Mutating a nanobody against the transcription factor Pcc1

The target, Pcc1 from Thermoprotei: MVYKVVIIVGGVSNDLLNTLYSALKPEEFIKAKGINVTINKSYDETKLIIVLEAPTISSIRAVLNSTLRLSKLVIDSIENI

The starting nanobody, numbered sequentially along its chain: QVQLVESGGGLVQAGGTLKLSCAASGSTSSILSMAWYRQAPGKQRELVASIIIGGSTKYADSVKGRFTISKDNAENTLYLRMNSLKPEDTAVYYCKAETYYDRRFYDYWGQGTQVTVSS

Predicted starting complex, target first:
């Protein structure tokens, strides 16, 4: 069983989108049992697409929370929030 | 693998209406977003409108209020309703799908359909 969450980030400045991409891209190389993080900018570079995959509800929830937490830190650092 | 076939292009007078269709087949459950692009002679291909799996849409400024993108998920068909057409809208219109399969992202393009708007 593979649970999948797709996060699509759009409607934001290109600078913010590129910073999120750079901050989150290293997550693709973290190895954990059955957990995958795959990140791409759309063809026109207007959206960031993040796909999270995990074997259990507990693990998909954990990786989603980690991804959102890191994303919030990046956003707060740029927007001084 | 996704195949995209556009239809509905043609010749229309300025101020007219056209509805473009893009039929998707193959691994359509892998589609995360779809879009219409256009390319006029001598110009770069540009985004016209896009729609993501959650239903959120985006439009180029030049078409806002005139064009409407929609998707029929049951038929796996993307639409572009074009109202108040202008000669500047003359272009080949391409359908694109952005997909995710086996830990990789893939883009698929249709062959395009010609839209010609006469004054």

The site on Pcc1 had two parts. Its strands offered hydrophobic Val6, Ile8, Ile49 and Val51 alongside Lys4, Asn36, Thr38, Asn40 and Glu53, while a loop presented Ser42, Tyr43, Asp44 and Lys47. The nanobody initially reached the strands mainly through Tyr100 and Phe105 in CDR3, and the loop through Lys96, Glu98 and some framework residues. All structures and outcomes here were computed, not measured.

The first variant, I52Q/Y100W, came out far behind the starting design in the prediction. In CDR2, Ile52 had rested against the target's Ile8 and Lys47, while in CDR3, Tyr100 had hydrogen bonded to the target's Thr38 and Glu53. Glutamine is more polar than isoleucine, and tryptophan is bulkier than tyrosine and lacks its hydroxyl. Either could have mattered, but no reliable pose emerged.

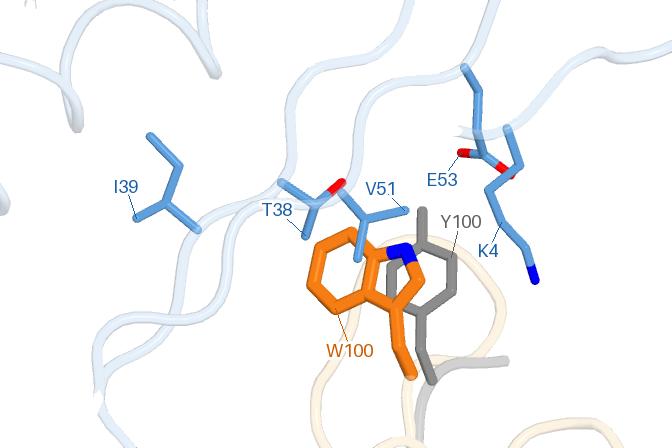
Y100W laid onto the earlier pose near the target's Thr38, Val51 and Glu53, with the old side chain gray, the new one orange and target residues blue. In every panel, a dashed line is a polar contact in that particular model; some don't hold up in repeat predictions, and the text doesn't count them.

L32F/F105W was predicted to destabilize the complex severely. Leu32 in CDR1 had touched the target's Val6, and Phe105 had lain across its Thr38, Ile39, Asn40, Ile49 and Val51. Both replacements were larger, so crowding may explain why the model could not place the nanobody.

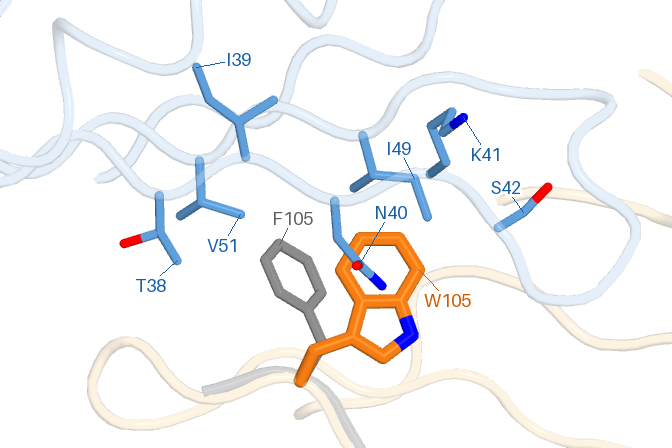
F105W overlaid on the earlier pose, with the target's Thr38, Asn40, Ile49 and Val51.

Y100E/F105Q was less likely to bind than the starting design, by the model. The pose was uncertain, but trading two CDR3 rings for polar side chains probably left the target's Val51 and Ile49 poorly covered. It may also have put a negative charge beside the target's Glu53.

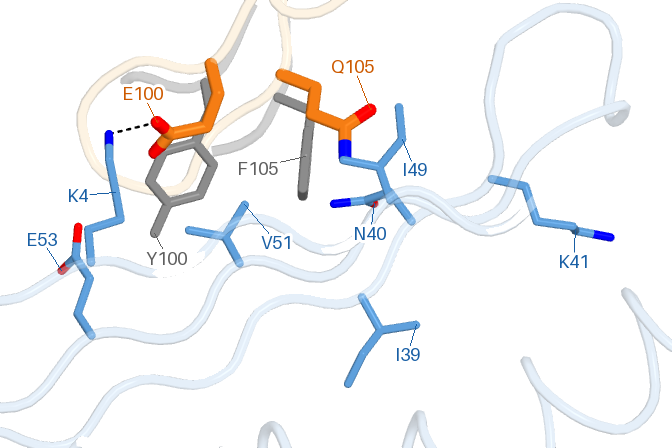
Y100E/F105Q beside the target's Ile49, Val51 and Glu53.

S33R/M34Q, both in CDR1, was expected to hurt badly. Ser33 had only grazed the target's Lys47, and Met34 had no lasting contact. A long, positive arginine near that lysine could be unwelcome, though there was no dependable structure to check.

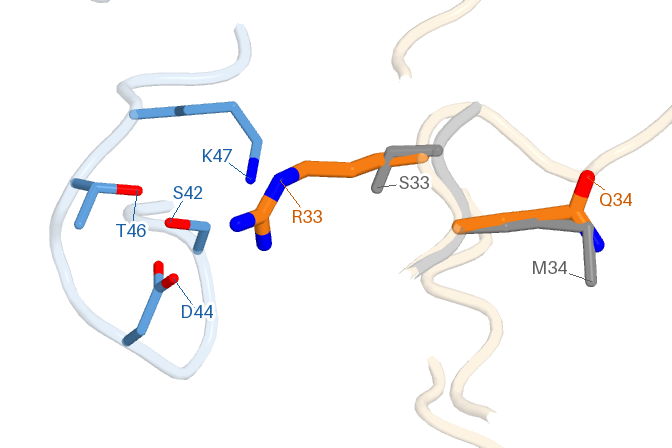
S33R/M34Q placed on the earlier pose near the target's Ser42, Asp44 and Lys47.

S30G/D102S, in CDR1 and CDR3, also fell far behind in the prediction. Neither original residue had consistently touched Pcc1, and the variant had no trustworthy pose, so the contacts did not explain the result.

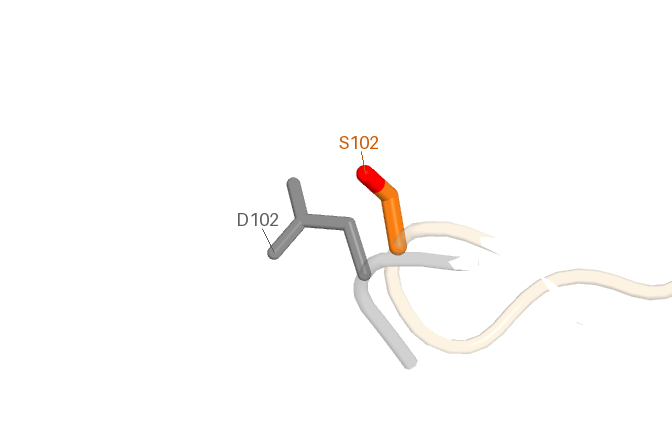
D102S, with no target residue close enough to draw.

K96Y/D107V, both in CDR3, was predicted to be harmless but no help, and the starting design stayed. Tyr96 leaned on the target's Tyr43 as the lysine had, while Val107 gave up a faint contact with it. The nanobody's Arg103 gained a hydrogen bond to the target's Asn36, but its Tyr37 lost one to Asp44 and its Glu98 lost a salt bridge to Lys47.

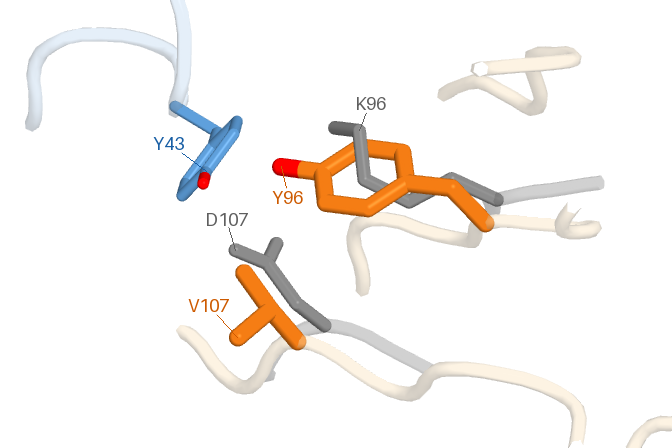
K96Y/D107V beside the target's Tyr43.

S33E/M34Q came out ahead in the prediction and became the best design so far. Unlike serine, Glu33 lay against the target's Ser42 and Tyr43 and hydrogen bonded to the Tyr43 backbone, while Gln34 just brushed that tyrosine. The nanobody's Ala35 and framework Leu47 joined in around the same loop, as Tyr37 and Leu32 lost contacts. This variant differed from S33R/M34Q only at position 33, so glutamate evidently suited the spot far better than arginine.

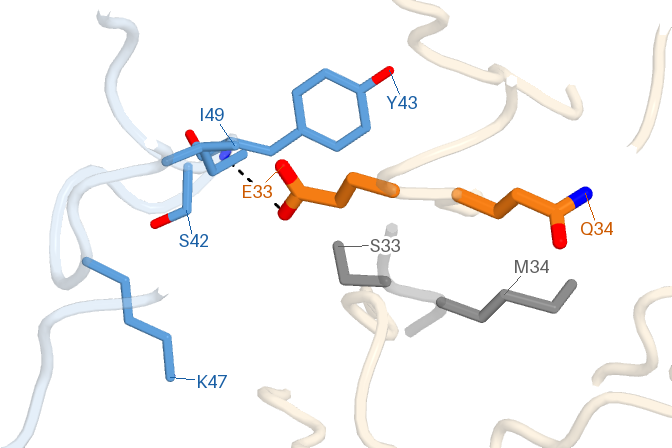
S33E/M34Q with the target's Ser42, Tyr43 and Lys47.

Built on that design, E33P/E98I was predicted to be very harmful, and the model found no convincing pose. Proline could not reproduce the side-chain hydrogen bonding of Glu33, and it constrains the backbone. In CDR3, isoleucine could not replace the bond Glu98 now made to the target's Asn40, and its branching may have fit poorly beside Tyr43.

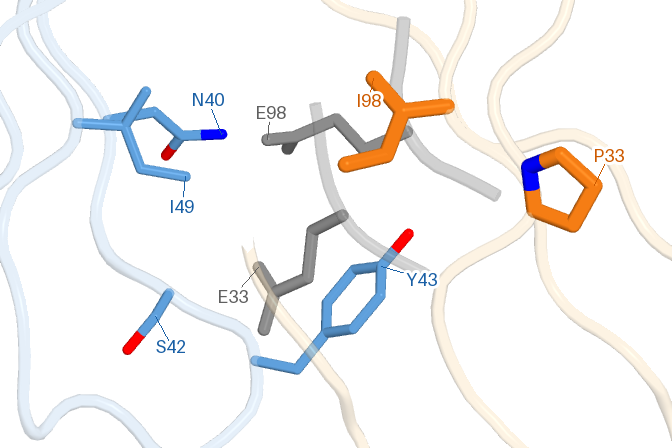
E33P/E98I superimposed on the earlier pose by the target's Asn40, Ser42 and Tyr43.

With R103I/D107N, the nanobody was much less likely to bind, by the model. These CDR3 positions had contributed little, with Arg103 against the target's Asn36 and Asp107 skimming its Tyr43. Isoleucine may be a poor neighbor for the polar Asn36, but without a settled pose the size of the drop was unexplained.

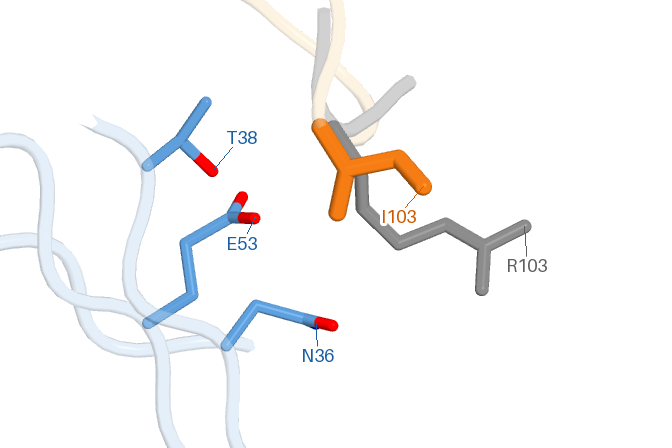
R103I laid onto the earlier pose near the target's Asn36, Thr38 and Glu53.

I52L/R103D was predicted to destabilize the complex greatly. Ile52 had fitted against the target's Ile8, Lys47 and Ile49, and leucine is just as hydrophobic but differently shaped. Asp103 reversed a charge near the target's Asn36, not far from its Glu53. With no clear pose, either poor fit or repulsion remained possible.

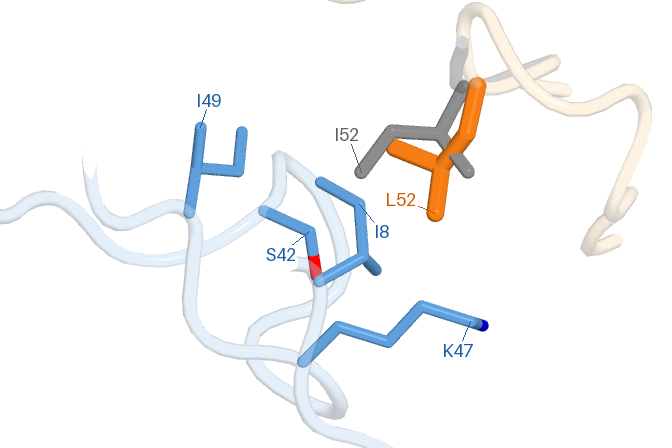
I52L overlaid on the earlier pose with the target's Ile8, Lys47 and Ile49.

E33A/Q34M came out well behind the best design so far in the prediction, and could not be placed reliably. It restored the original methionine and removed the carboxylate that had bonded to the target's Tyr43 backbone. Since Gln34 had hardly met the target, the lost bond seemed the likelier cause.

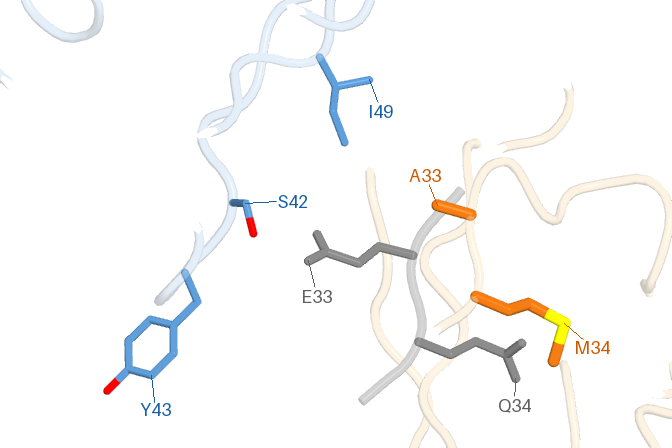
E33A/Q34M near the target's Ser42, Tyr43 and Ile49.

K58T/Y100H was expected to help, and both mutations were carried forward. In CDR2, Thr58 touched the target's Asp44 as the lysine had. His100 kept the hydrogen bond to the target's Thr38 and the contact with Val51, but let go of Lys4 and Glu53. A smaller polar ring may have sat more comfortably there, though the contacts showed no obvious gain and neither mutation was tested alone.

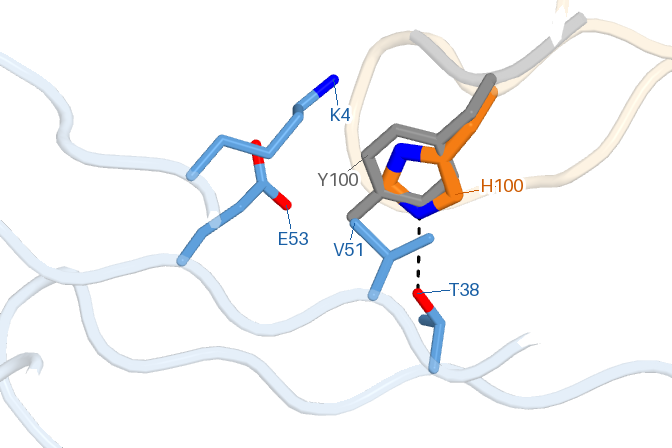
Y100H among the target's Lys4, Thr38, Val51 and Glu53.

E33A/R103S was predicted to be harmful and was dropped. Ala33 still touched the target's Tyr43, but lost the hydrogen bond and the contact with Ser42. Ser103 gained hydrogen bonds to the target's Asn36 and Glu53, and the nanobody's Ser56 gained one to Lys47. These additions apparently did not make up for the loss at the target's loop.

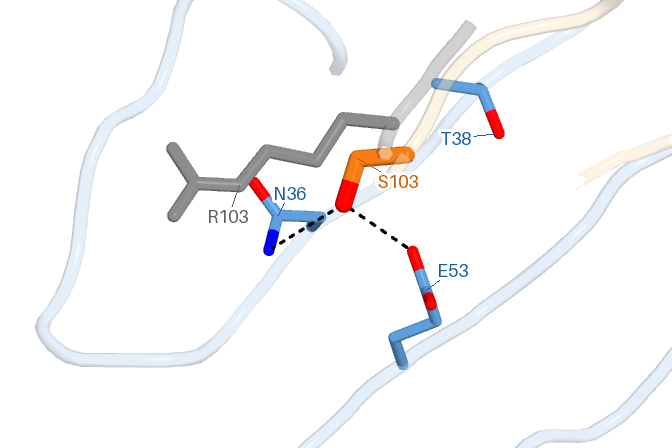
R103S with the target's Asn36, Thr38 and Glu53.

E98M/D107G was predicted to stabilize the complex and became the new best design so far. Met98 gave up the glutamate's hydrogen bond to the target's Asn40, but kept the backbone bond to Tyr43 and nestled against Asn40, Tyr43 and Ile49. A flexible, nonpolar chain plausibly suited that partly hydrophobic spot. Gly107 made no regular contact, while the nanobody's Ala97 gained a backbone hydrogen bond to the target's Tyr43.

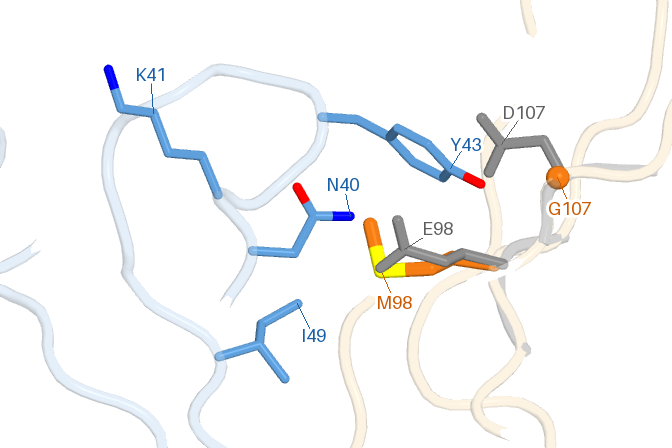
E98M/D107G near the target's Asn40, Tyr43 and Ile49.

E33A/H100Y was far less likely to bind, by the model. Glu33 had held the target's loop, and His100 had by now been hydrogen bonding to both Lys4 and Thr38. With both replaced, the nanobody shifted, putting Tyr100 against the target's Ala23 and Val74 and Ala33 faintly against Ile81. Tyrosine had occupied the original site before, so it was probably not responsible alone.

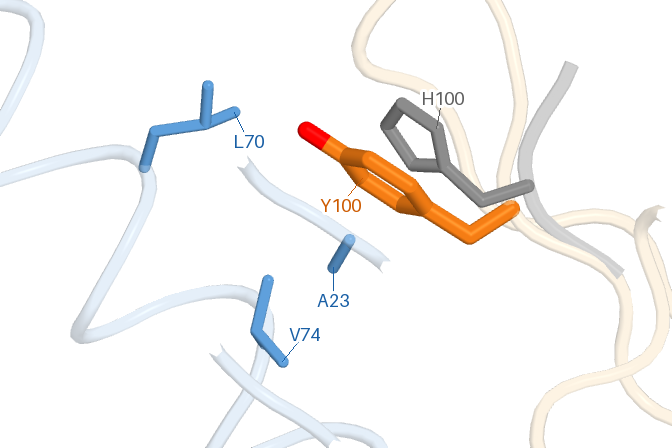
H100Y near the target's Ala23, Leu70 and Val74, with the old binder laid onto the new pose.

K96Q/A97S, in CDR3, came out level in the prediction and was not kept. Gln96 added hydrogen bonds to the target's Tyr43 where lysine had only leaned on it, and Ser97 preserved the alanine's backbone bond. The extra bonds brought no clear benefit, perhaps because polar groups must shed water to form them.

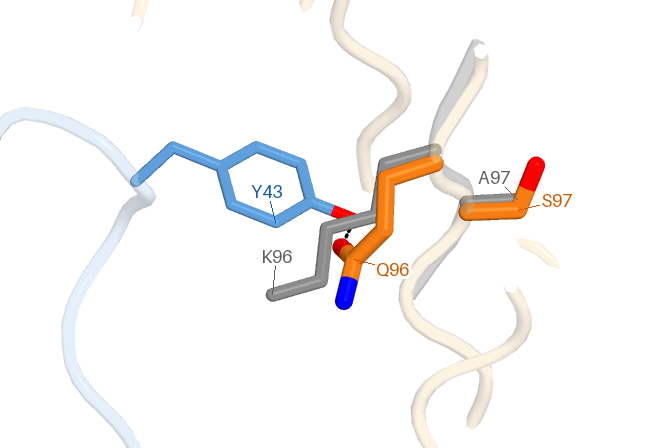
K96Q/A97S next to the target's Tyr43.

E33A/M98E was expected to hurt considerably. Ala33 again lost the hydrogen bond to the target's Tyr43 backbone. Glu98 regained its bond to the target's Asn40 but left Ile49, and the nanobody's Ala97 lost its backbone bond to Tyr43. Weakening the hold on that tyrosine from both CDR1 and CDR3 probably explained the drop.

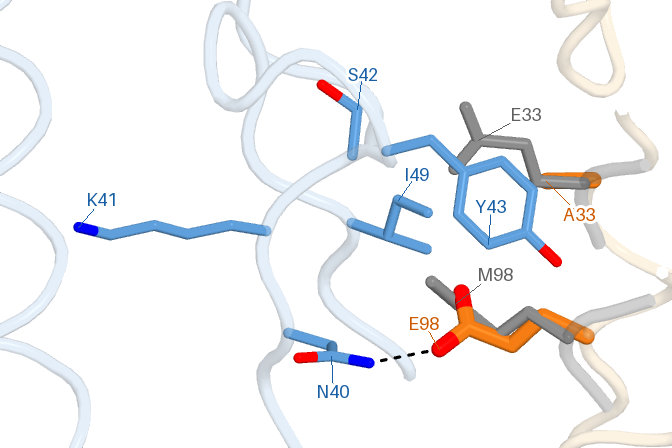
E33A/M98E with the target's Asn40, Ser42, Tyr43 and Ile49.

E33D/F105L left predicted binding about unchanged and was not adopted. The shorter Asp33 no longer reached the target's Ser42 but kept the bond to the Tyr43 backbone, which suggested that the carboxylate mattered more than the length. Leu105 retained the target's Thr38 and Asn40 while losing Ile39 and Val51. New contacts from the nanobody's Leu32 and His100 may have compensated.

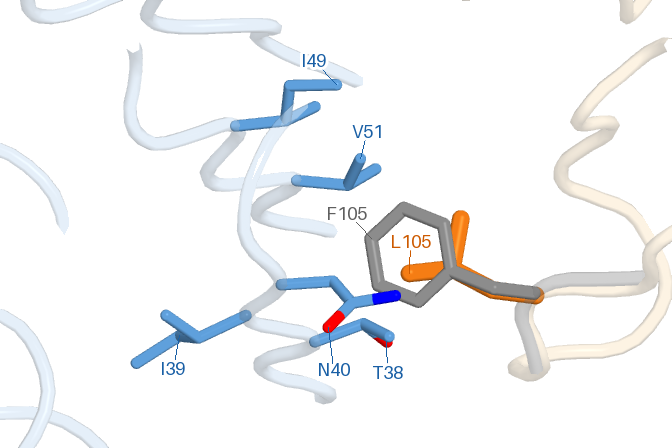
F105L against the target's Thr38, Asn40 and Val51.

S56R/R103S was predicted to be harmless, with no gain, and was set aside. In CDR2, Arg56 rested against the target's Lys47, which serine had only grazed. Ser103 stayed beside the target's Asn36 and hydrogen bonded to Glu53. Its tolerance here pointed to E33A as the likelier problem in E33A/R103S.

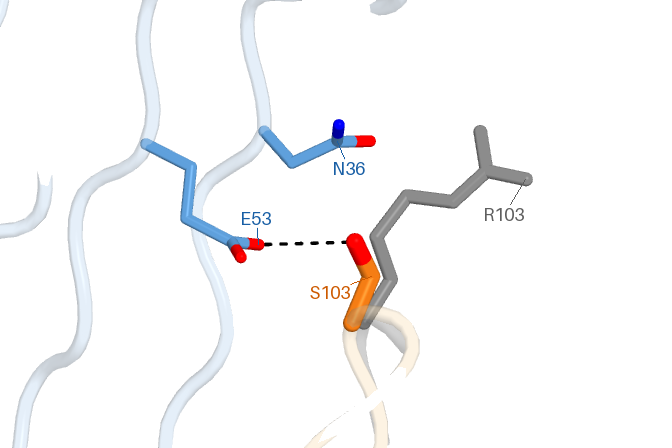
R103S beside the target's Asn36 and Glu53.

The best design overall carried S33E/M34Q/K58T/E98M/Y100H/D107G. It came out far ahead of the start in the prediction, with a confidently modelled interface.

Its sequence: QVQLVESGGGLVQAGGTLKLSCAASGSTSSILEQAWYRQAPGKQRELVASIIIGGSTTYADSVKGRFTISKDNAENTLYLRMNSLKPEDTAVYYCKAMTHYDRRFYGYWGQGTQVTVSS

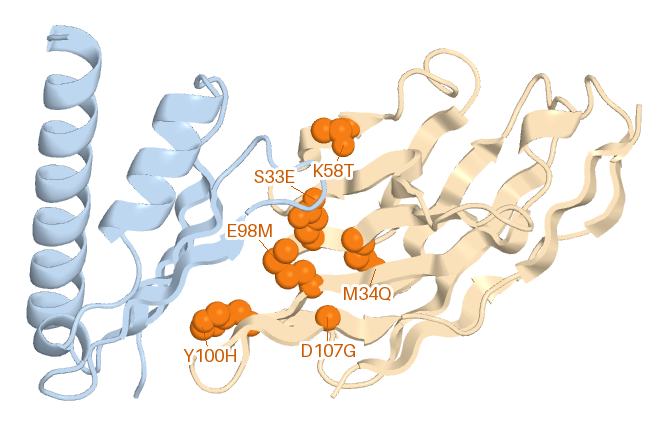
The whole final complex, with the target pale blue, the nanobody pale orange and side chains that differ from the start as orange spheres.

The predictions favored a nanobody that surrounded the target's Tyr43 and hydrogen bonded to it from both CDR1 and CDR3. Nanobody position 33 did best with an acidic side chain, glutamate or aspartate, and every variant that put alanine, proline or arginine there fell behind. Positions 97 and 98 supplied backbone bonds, and methionine at 98 also reached the target's Ile49.

On the target's strands, the model favored histidine at nanobody position 100, a compact ring able to bond to Lys4 and Thr38. It accepted phenylalanine or leucine at 105 and was best served by keeping isoleucine at 52, against the target's Ile8 and Ile49. Positions 56 and 96 were more forgiving, and 103 took arginine or serine.

The changes to avoid, by these predictions, were tryptophan at 100 or 105, glutamate at 100, glutamine at 105, glutamine or leucine at 52, and isoleucine or aspartate at 103. Because mutations always came in pairs, those warnings are less certain than the repeated preference for an acid at position 33.